The target is a DUF2283 domain-containing protein from Pseudomonadota.

Target sequence: MMNWRYDHEADAAYLRLTDAKVVESDEVADDIVIDLDADNKIVGIEVLHASRRLADSILHPAAAE

Starting minibinder: SPKMKLLKKMFEFKMQFQGPGTEDVANDFDNLIDSYNDLDELYKAVDKVKEELLEKYKDSKEKKQAVKRLAKYLKFLIKKLQ

This is the structural model for those sequences.
Amino acid sequence: MMNWRYDHEADAAYLRLTDAKVVESDEVADDIVIDLDADNKIVGIEVLHASRRLADSILHPAAAE
Amino acid sequence: SPKMKLLKKMFEFKMQFQGPGTEDVANDFDNLIDSYNDLDELYKAVDKVKEELLEKYKDSKEKKQAVKRLAKYLKFLIKKLQ
Repeated sequence: MMNWRYDHEADAAYLRLTDAKVVESDEVADDIVIDLDADNKIVGIEVLHASRRLADSILHPAAAE
Repeated sequence: SPKMKLLKKMFEFKMQFQGPGTEDVANDFDNLIDSYNDLDELYKAVDKVKEELLEKYKDSKEKKQAVKRLAKYLKFLIKKLQ
């Protein structure tokens, strides 16, 4: 199971997919930013305004039982 | 201002995921954010500070790349909050 990191003060969530260094970041849709490594592979995905974009079960997995 | 505080929290959250090696660049942008109370004034300052930081880190390709990436990201965040 992939684990999103959520910061409620920033209302942003991040899913890290690899250990590679980030060399570029691009907004690919409203509130969706991808981080890319030197080989153009996705390192991580950031979701802004996460409480509006992601289901509660993703943001609060322990509370979603 | 509330939006400036939110901007700083959003920027600092993103910085947790950049990996090692560019912490000083992130700190320079944190200091830039702390120098302003207004999103519009901060936005006007970003490109000038970017050029200053590119000179500061002229001997490091990795840190120059981080300066460009984080300046672009900061301007993007400011626009999101305006």

Every structure and binding outcome here is computed, and none is measured.

## Design 1: Leu6Tyr

Binder Leu6, in helix 1, rests against target Ala10. With Leu6Tyr applied, binding is predicted to be enhanced over the starting design. Tyrosine keeps that contact and hydrogen-bonds to the Ala10 backbone, so a polar group may suit this spot better than pure hydrocarbon. This design becomes the reference, the best so far, on which new mutations are made and judged.

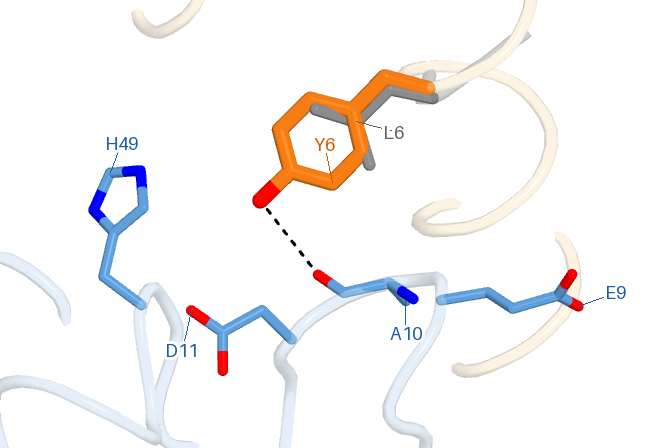
Leu6Tyr, with the old side chain gray, the new one orange, and target Glu9, Ala10, Asp11 and His49 blue. In every panel, a dashed line is a polar contact in that particular model; the text follows the consensus of the predictions, so the two can differ.

## Design 2: Phe13Leu

Binder Phe13, in helix 1, lies across target strand residues Asp7, Ala12, Ala13 and Tyr14. In the Phe13Leu variant, predicted recognition of the target is far poorer than in the reference. The binder cannot be placed reliably, perhaps because leucine covers too little of the surface under the flat ring. Phe13 stays.

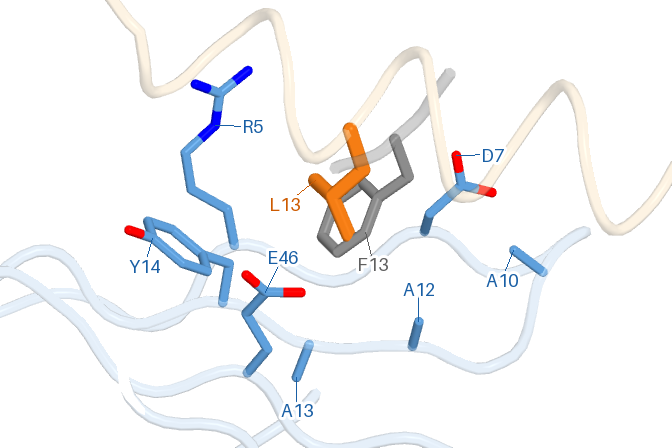
Phe13Leu beside target Asp7, Ala12, Ala13 and Tyr14.

## Design 3: Lys9His

Binder Lys9, in helix 1, touches target Glu9 and Ala10 and forms a salt bridge with the glutamate. As modeled, Lys9His leaves binding essentially unaffected. Histidine touches both residues without the bridge, suggesting that this charge pair adds little. Elsewhere, binder Arg69 loses contact with target Ser25. Lys9 is kept.

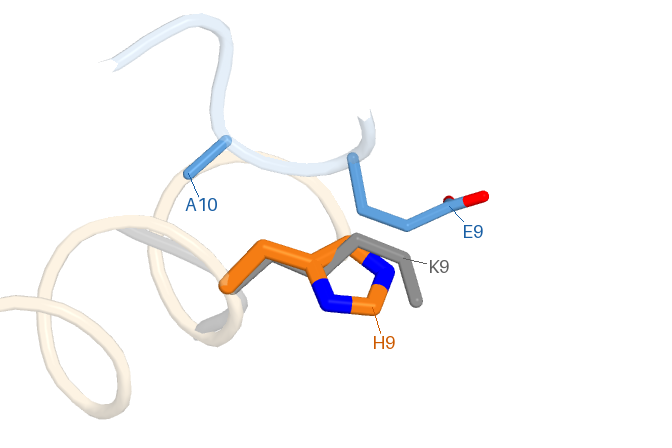
Lys9His beside target Glu9 and Ala10.

## Design 4: Pro20Leu

Binder Pro20 sits in a loop and only grazes target Lys21. On this prediction, Pro20Leu would make binding weaker. Leucine's contact is just as marginal, so contacts do not explain the result, and the mutation is dropped.

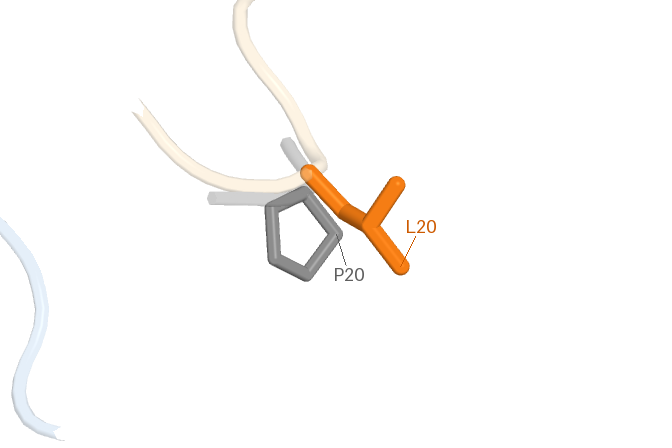
Pro20Leu, with no target residue near enough to draw.

## Design 5: Tyr6Lys

Binder Tyr6 touches target Ala10 and bonds to its backbone. In this model, Tyr6Lys leaves the binder about as good at binding the target. Lysine keeps the contact without the hydrogen bond, and the backbone of binder Phe17 loses its bond to target Arg16. Neither bond seems essential. Tyr6 stays.

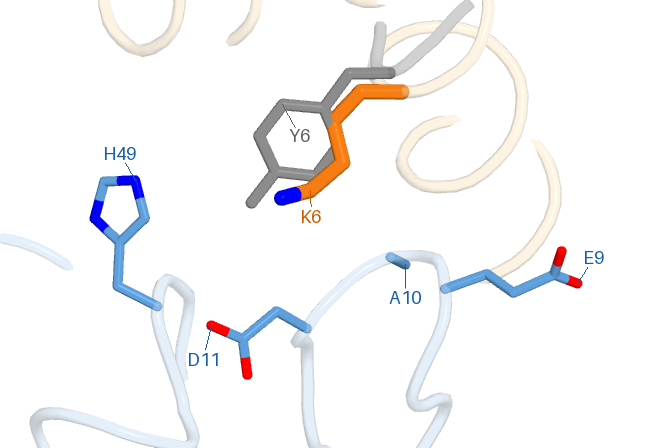
Tyr6Lys beside target Glu9, Ala10, Asp11 and His49.

## Design 6: Tyr6Asn

A short amide replaces the binder's ring against target Ala10. Tyr6Asn is computed to be roughly affinity-neutral. Asparagine has no lasting target contact, and binder Lys9 and Met10 lose their salt bridge to target Glu9 and contact with Ala10, respectively. Polarity may matter more than contact at position 6. The reference is unchanged.

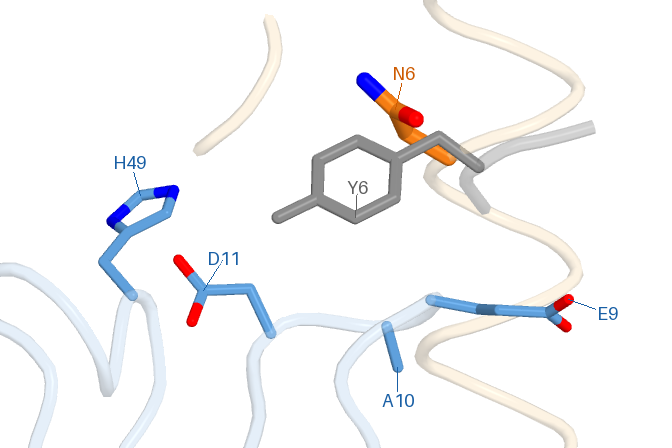
Tyr6Asn beside target Glu9, Ala10, Asp11 and His49.

## Design 7: Arg69Val

Binder Arg69, in helix 4, stretches along target Val22 to Ser25 and hydrogen-bonds to the Val22 backbone. With Arg69Val applied, binding is expected to be reduced. Valine reaches only Val22 and Val23. Binder Lys14 gains a bond to target Ser25, and binder Glu62 packs against target Lys21, but these apparently cannot make up for a side chain unable to bond to the target backbone. Valine is not adopted.

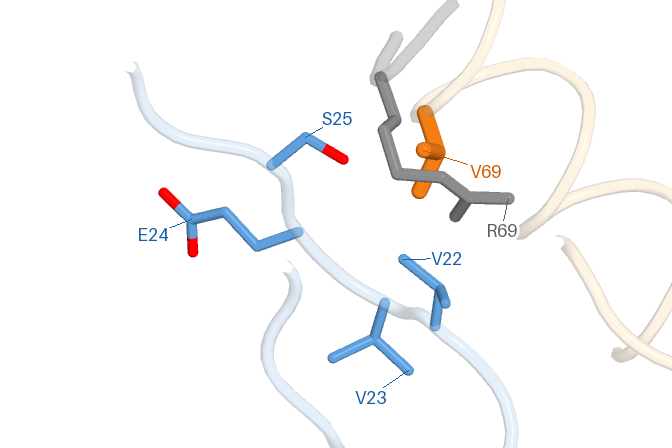
Arg69Val beside target Val22, Val23, Glu24 and Ser25.

## Design 8: Arg69Asn

The same arginine, lying along target Val22 to Ser25, now becomes asparagine. In the Arg69Asn variant, predicted recognition is improved over the reference. Asn69 touches target Val23 and Glu24 and hydrogen-bonds to both the backbone and side chain of Ser25. Binder Gln18 settles against target Val22 with a backbone-to-backbone bond.

The short amide probably satisfies the strand's polar groups while leaving room for the binder loop. Binder Lys14 also bonds to Ser25, but it does so with valine too, so that alone is an unlikely explanation. Arg69Asn joins Leu6Tyr in the reference.

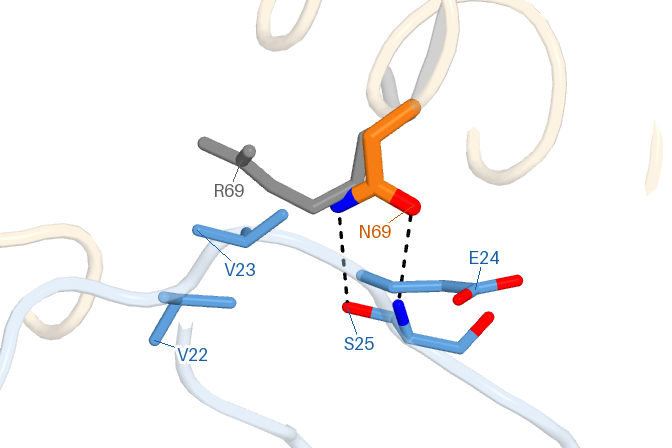
Arg69Asn beside target Val22, Val23, Glu24 and Ser25.

## Design 9: Tyr6Arg/Gln18Ser/Phe76Tyr

Binder Tyr6 and loop residue Gln18 meet target Ala10 and Val22, respectively, while Phe76 in helix 4 covers target Glu27, Val33 and Leu48. Modeled together, the three mutations leave binding about the same.

Arg6 and Ser18 preserve the bonds to the target backbone, and Tyr76 covers the same patch. The backbones of binder Ser18 and Gly19 bond to target Lys21, while salt bridges from binder Lys14 to target Glu46 and binder Glu62 to Lys21 disappear. Gains and losses may cancel. None of the three is carried forward.

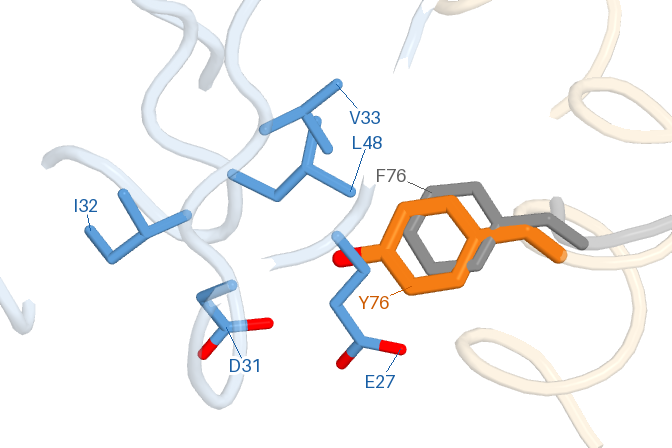
Phe76Tyr beside target Glu27, Val33 and Leu48.

## Design 10: Tyr6Arg

Here only binder Tyr6, the partner of target Ala10, changes. On this prediction, Tyr6Arg would make binding little different. Arginine holds no stable contact, and target Lys21 trades binder Pro20 and Glu62 for hydrogen bonds with binder Gln18, Gly19 and Thr22. A polar residue again seems sufficient at position 6. The reference keeps tyrosine.

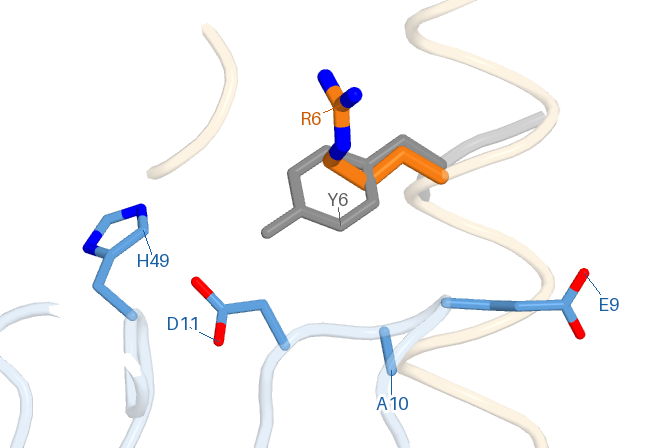
Tyr6Arg beside target Glu9, Ala10, Asp11 and His49.

## Design 11: Lys9His

With Asn69 in place, binder Lys9 still pairs with target Glu9 and touches Ala10. In this model, Lys9His leaves the binder no clearly better or worse at binding. Histidine again keeps the packing without the salt bridge, which looks dispensable, and binder Phe13 gains contact with target Arg5. Lys9 remains.

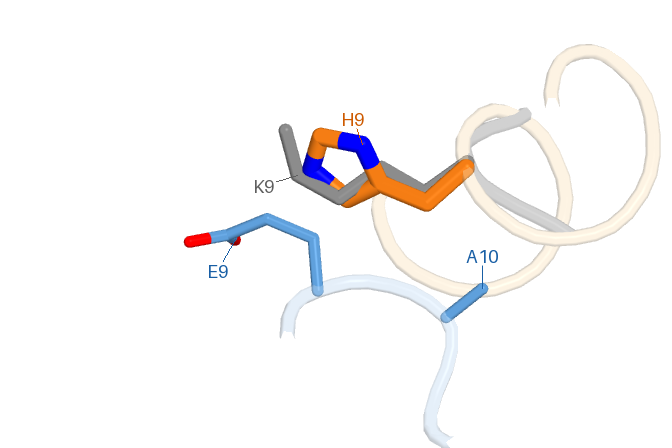
Lys9His beside target Glu9 and Ala10.

## Design 12: Pro20Gln/Asp30Ile/Phe76Met

Binder Pro20 now touches target Lys21, with a hydrogen bond from its own backbone. Binder Asp30, in helix 2, has no regular target partner, and Phe76 covers target Glu27, Val33 and Leu48. The triple mutation is computed to be affinity-enhancing.

Gln20 keeps the backbone bond, and Ile30 still lacks a partner. Met76 touches Glu27 and Leu48, binder Leu77 now reaches Leu48 too, and binder Asn69 leaves target Val23. Flexible methionine may let helix 4 settle around Leu48, but no single mutation can be credited. All three enter the reference.

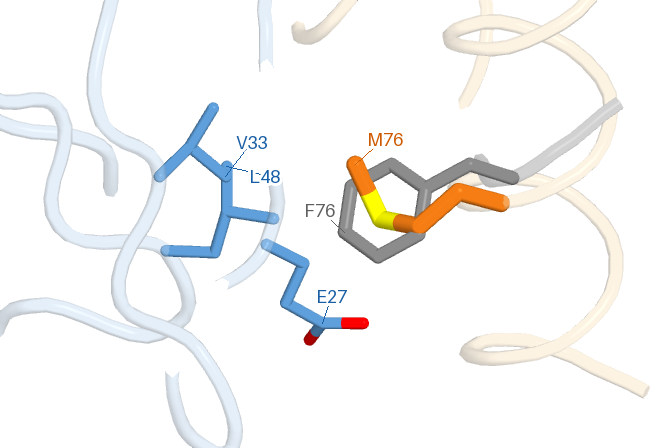
Phe76Met beside target Glu27, Val33 and Leu48.

## Design 13: Tyr6Leu

Binder Tyr6, still bonded to target Ala10, returns to its starting identity. With Tyr6Leu applied, predicted binding is greatly reduced, and no trustworthy arrangement of the complex emerges. Since lysine, asparagine and arginine manage without that bond, the likelier problem is a wholly nonpolar side chain near the acidic target residues Glu9 and Asp11. Tyr6 stays.

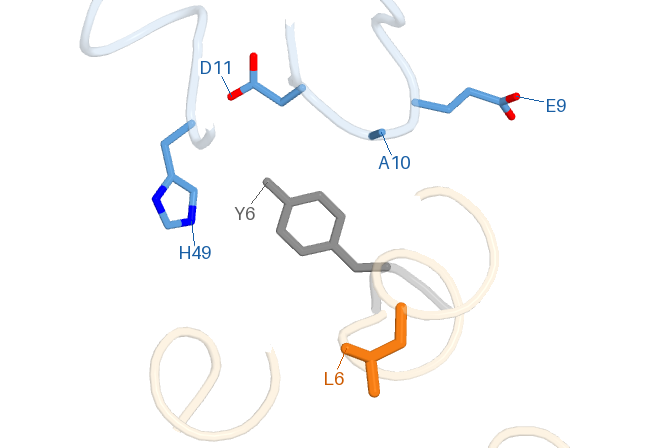
Tyr6Leu, laid onto the earlier design's pose, beside target Glu9, Ala10, Asp11 and His49.

## Design 14: Phe13Leu/Glu62Asp/Lys80Gly

Binder Phe13 covers target Asp7 and Ala12 to Tyr14. In helix 4, Glu62 pairs with target Lys21, while Lys80 forms salt bridges with target Glu27, Asp30 and Asp31 and touches Leu48. Modeled together, these mutations severely impair binding.

Asp62 keeps its salt bridge, but Leu13 reaches only Asp7, Gly80 loses its partners, and helix 1 sheds contacts with target Ala10. Judging from Design 2, Phe13Leu could be enough to explain this, so the cost of losing Lys80 is uncertain. All three are discarded.

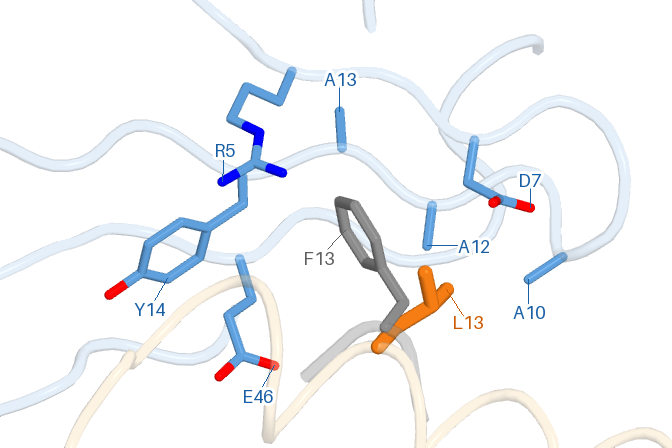
Phe13Leu beside target Asp7, Ala12, Ala13 and Tyr14.

## Design 15: Tyr6Asn

Asparagine again replaces binder Tyr6 against target Ala10, now in the updated reference. On this prediction, Tyr6Asn would leave binding about the same. Asn6 only brushes target Glu9 and Ala10, and binder Met10 loses target Leu48. This supports the idea that position 6 needs polarity more than close packing. Tyr6 is retained.

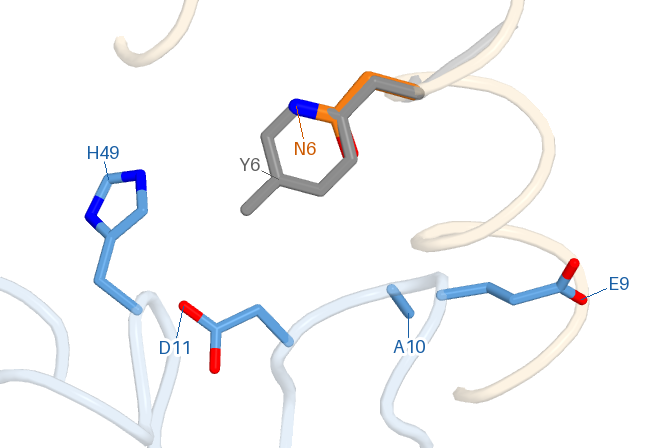
Tyr6Asn beside target Glu9, Ala10, Asp11 and His49.

## Design 16: Gln65Asn

Binder Gln65, in helix 4, leans on target Val23 and hydrogen-bonds to its backbone. Gln65Asn is predicted to be roughly affinity-neutral. The shorter amide gives up the packing but keeps the bond, which may be the more useful interaction. Binder Lys80 also loses its bridge to target Asp30. Gln65 stays.

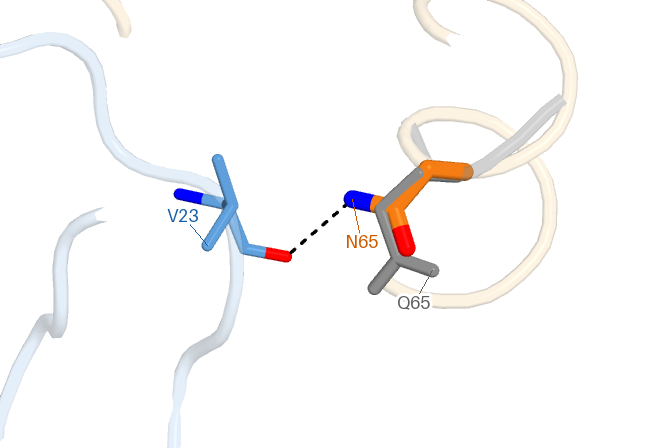
Gln65Asn beside target Val23.

## What the predictions favor

The best overall is Design 12, which carries Leu6Tyr/Pro20Gln/Asp30Ile/Arg69Asn/Phe76Met. It is predicted to bind far better than the start, with a confidently modeled interface.

Final sequence: SPKMKYLKKMFEFKMQFQGQGTEDVANDFINLIDSYNDLDELYKAVDKVKEELLEKYKDSKEKKQAVKNLAKYLKMLIKKLQ

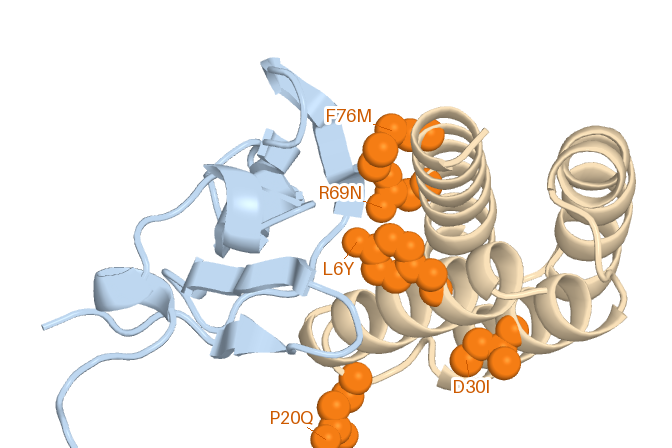
The final complex, with the target pale blue, the binder pale orange and side chains that differ from the start as orange spheres.

Binder helices 1 and 4 carry most of the modeled interface. In helix 1, the predictions favor phenylalanine at 13, spread over target Asp7 and Ala12 to Tyr14. At 6 they favor a side chain with a polar group, with tyrosine, lysine, asparagine and arginine performing alike. Position 9 accepts lysine or histidine.

In helix 4, they favor asparagine at 69, bonded to target Ser25, and accept either amide at 65. Position 76 offers a largely nonpolar side chain to target Leu48, though methionine is supported only together with Gln20 and Ile30. Binder Lys14, Lys72 and Lys80 meet the target's acidic groups, Phe17 lies on target Arg5 and Tyr14, and Tyr73 bonds to target Glu46, but none of these is tested alone.

The predictions argue against leucine at 6, 13 or 20 and valine at 69. At these positions, a branched hydrocarbon appears a poor substitute for a well-fitted ring or a polar group.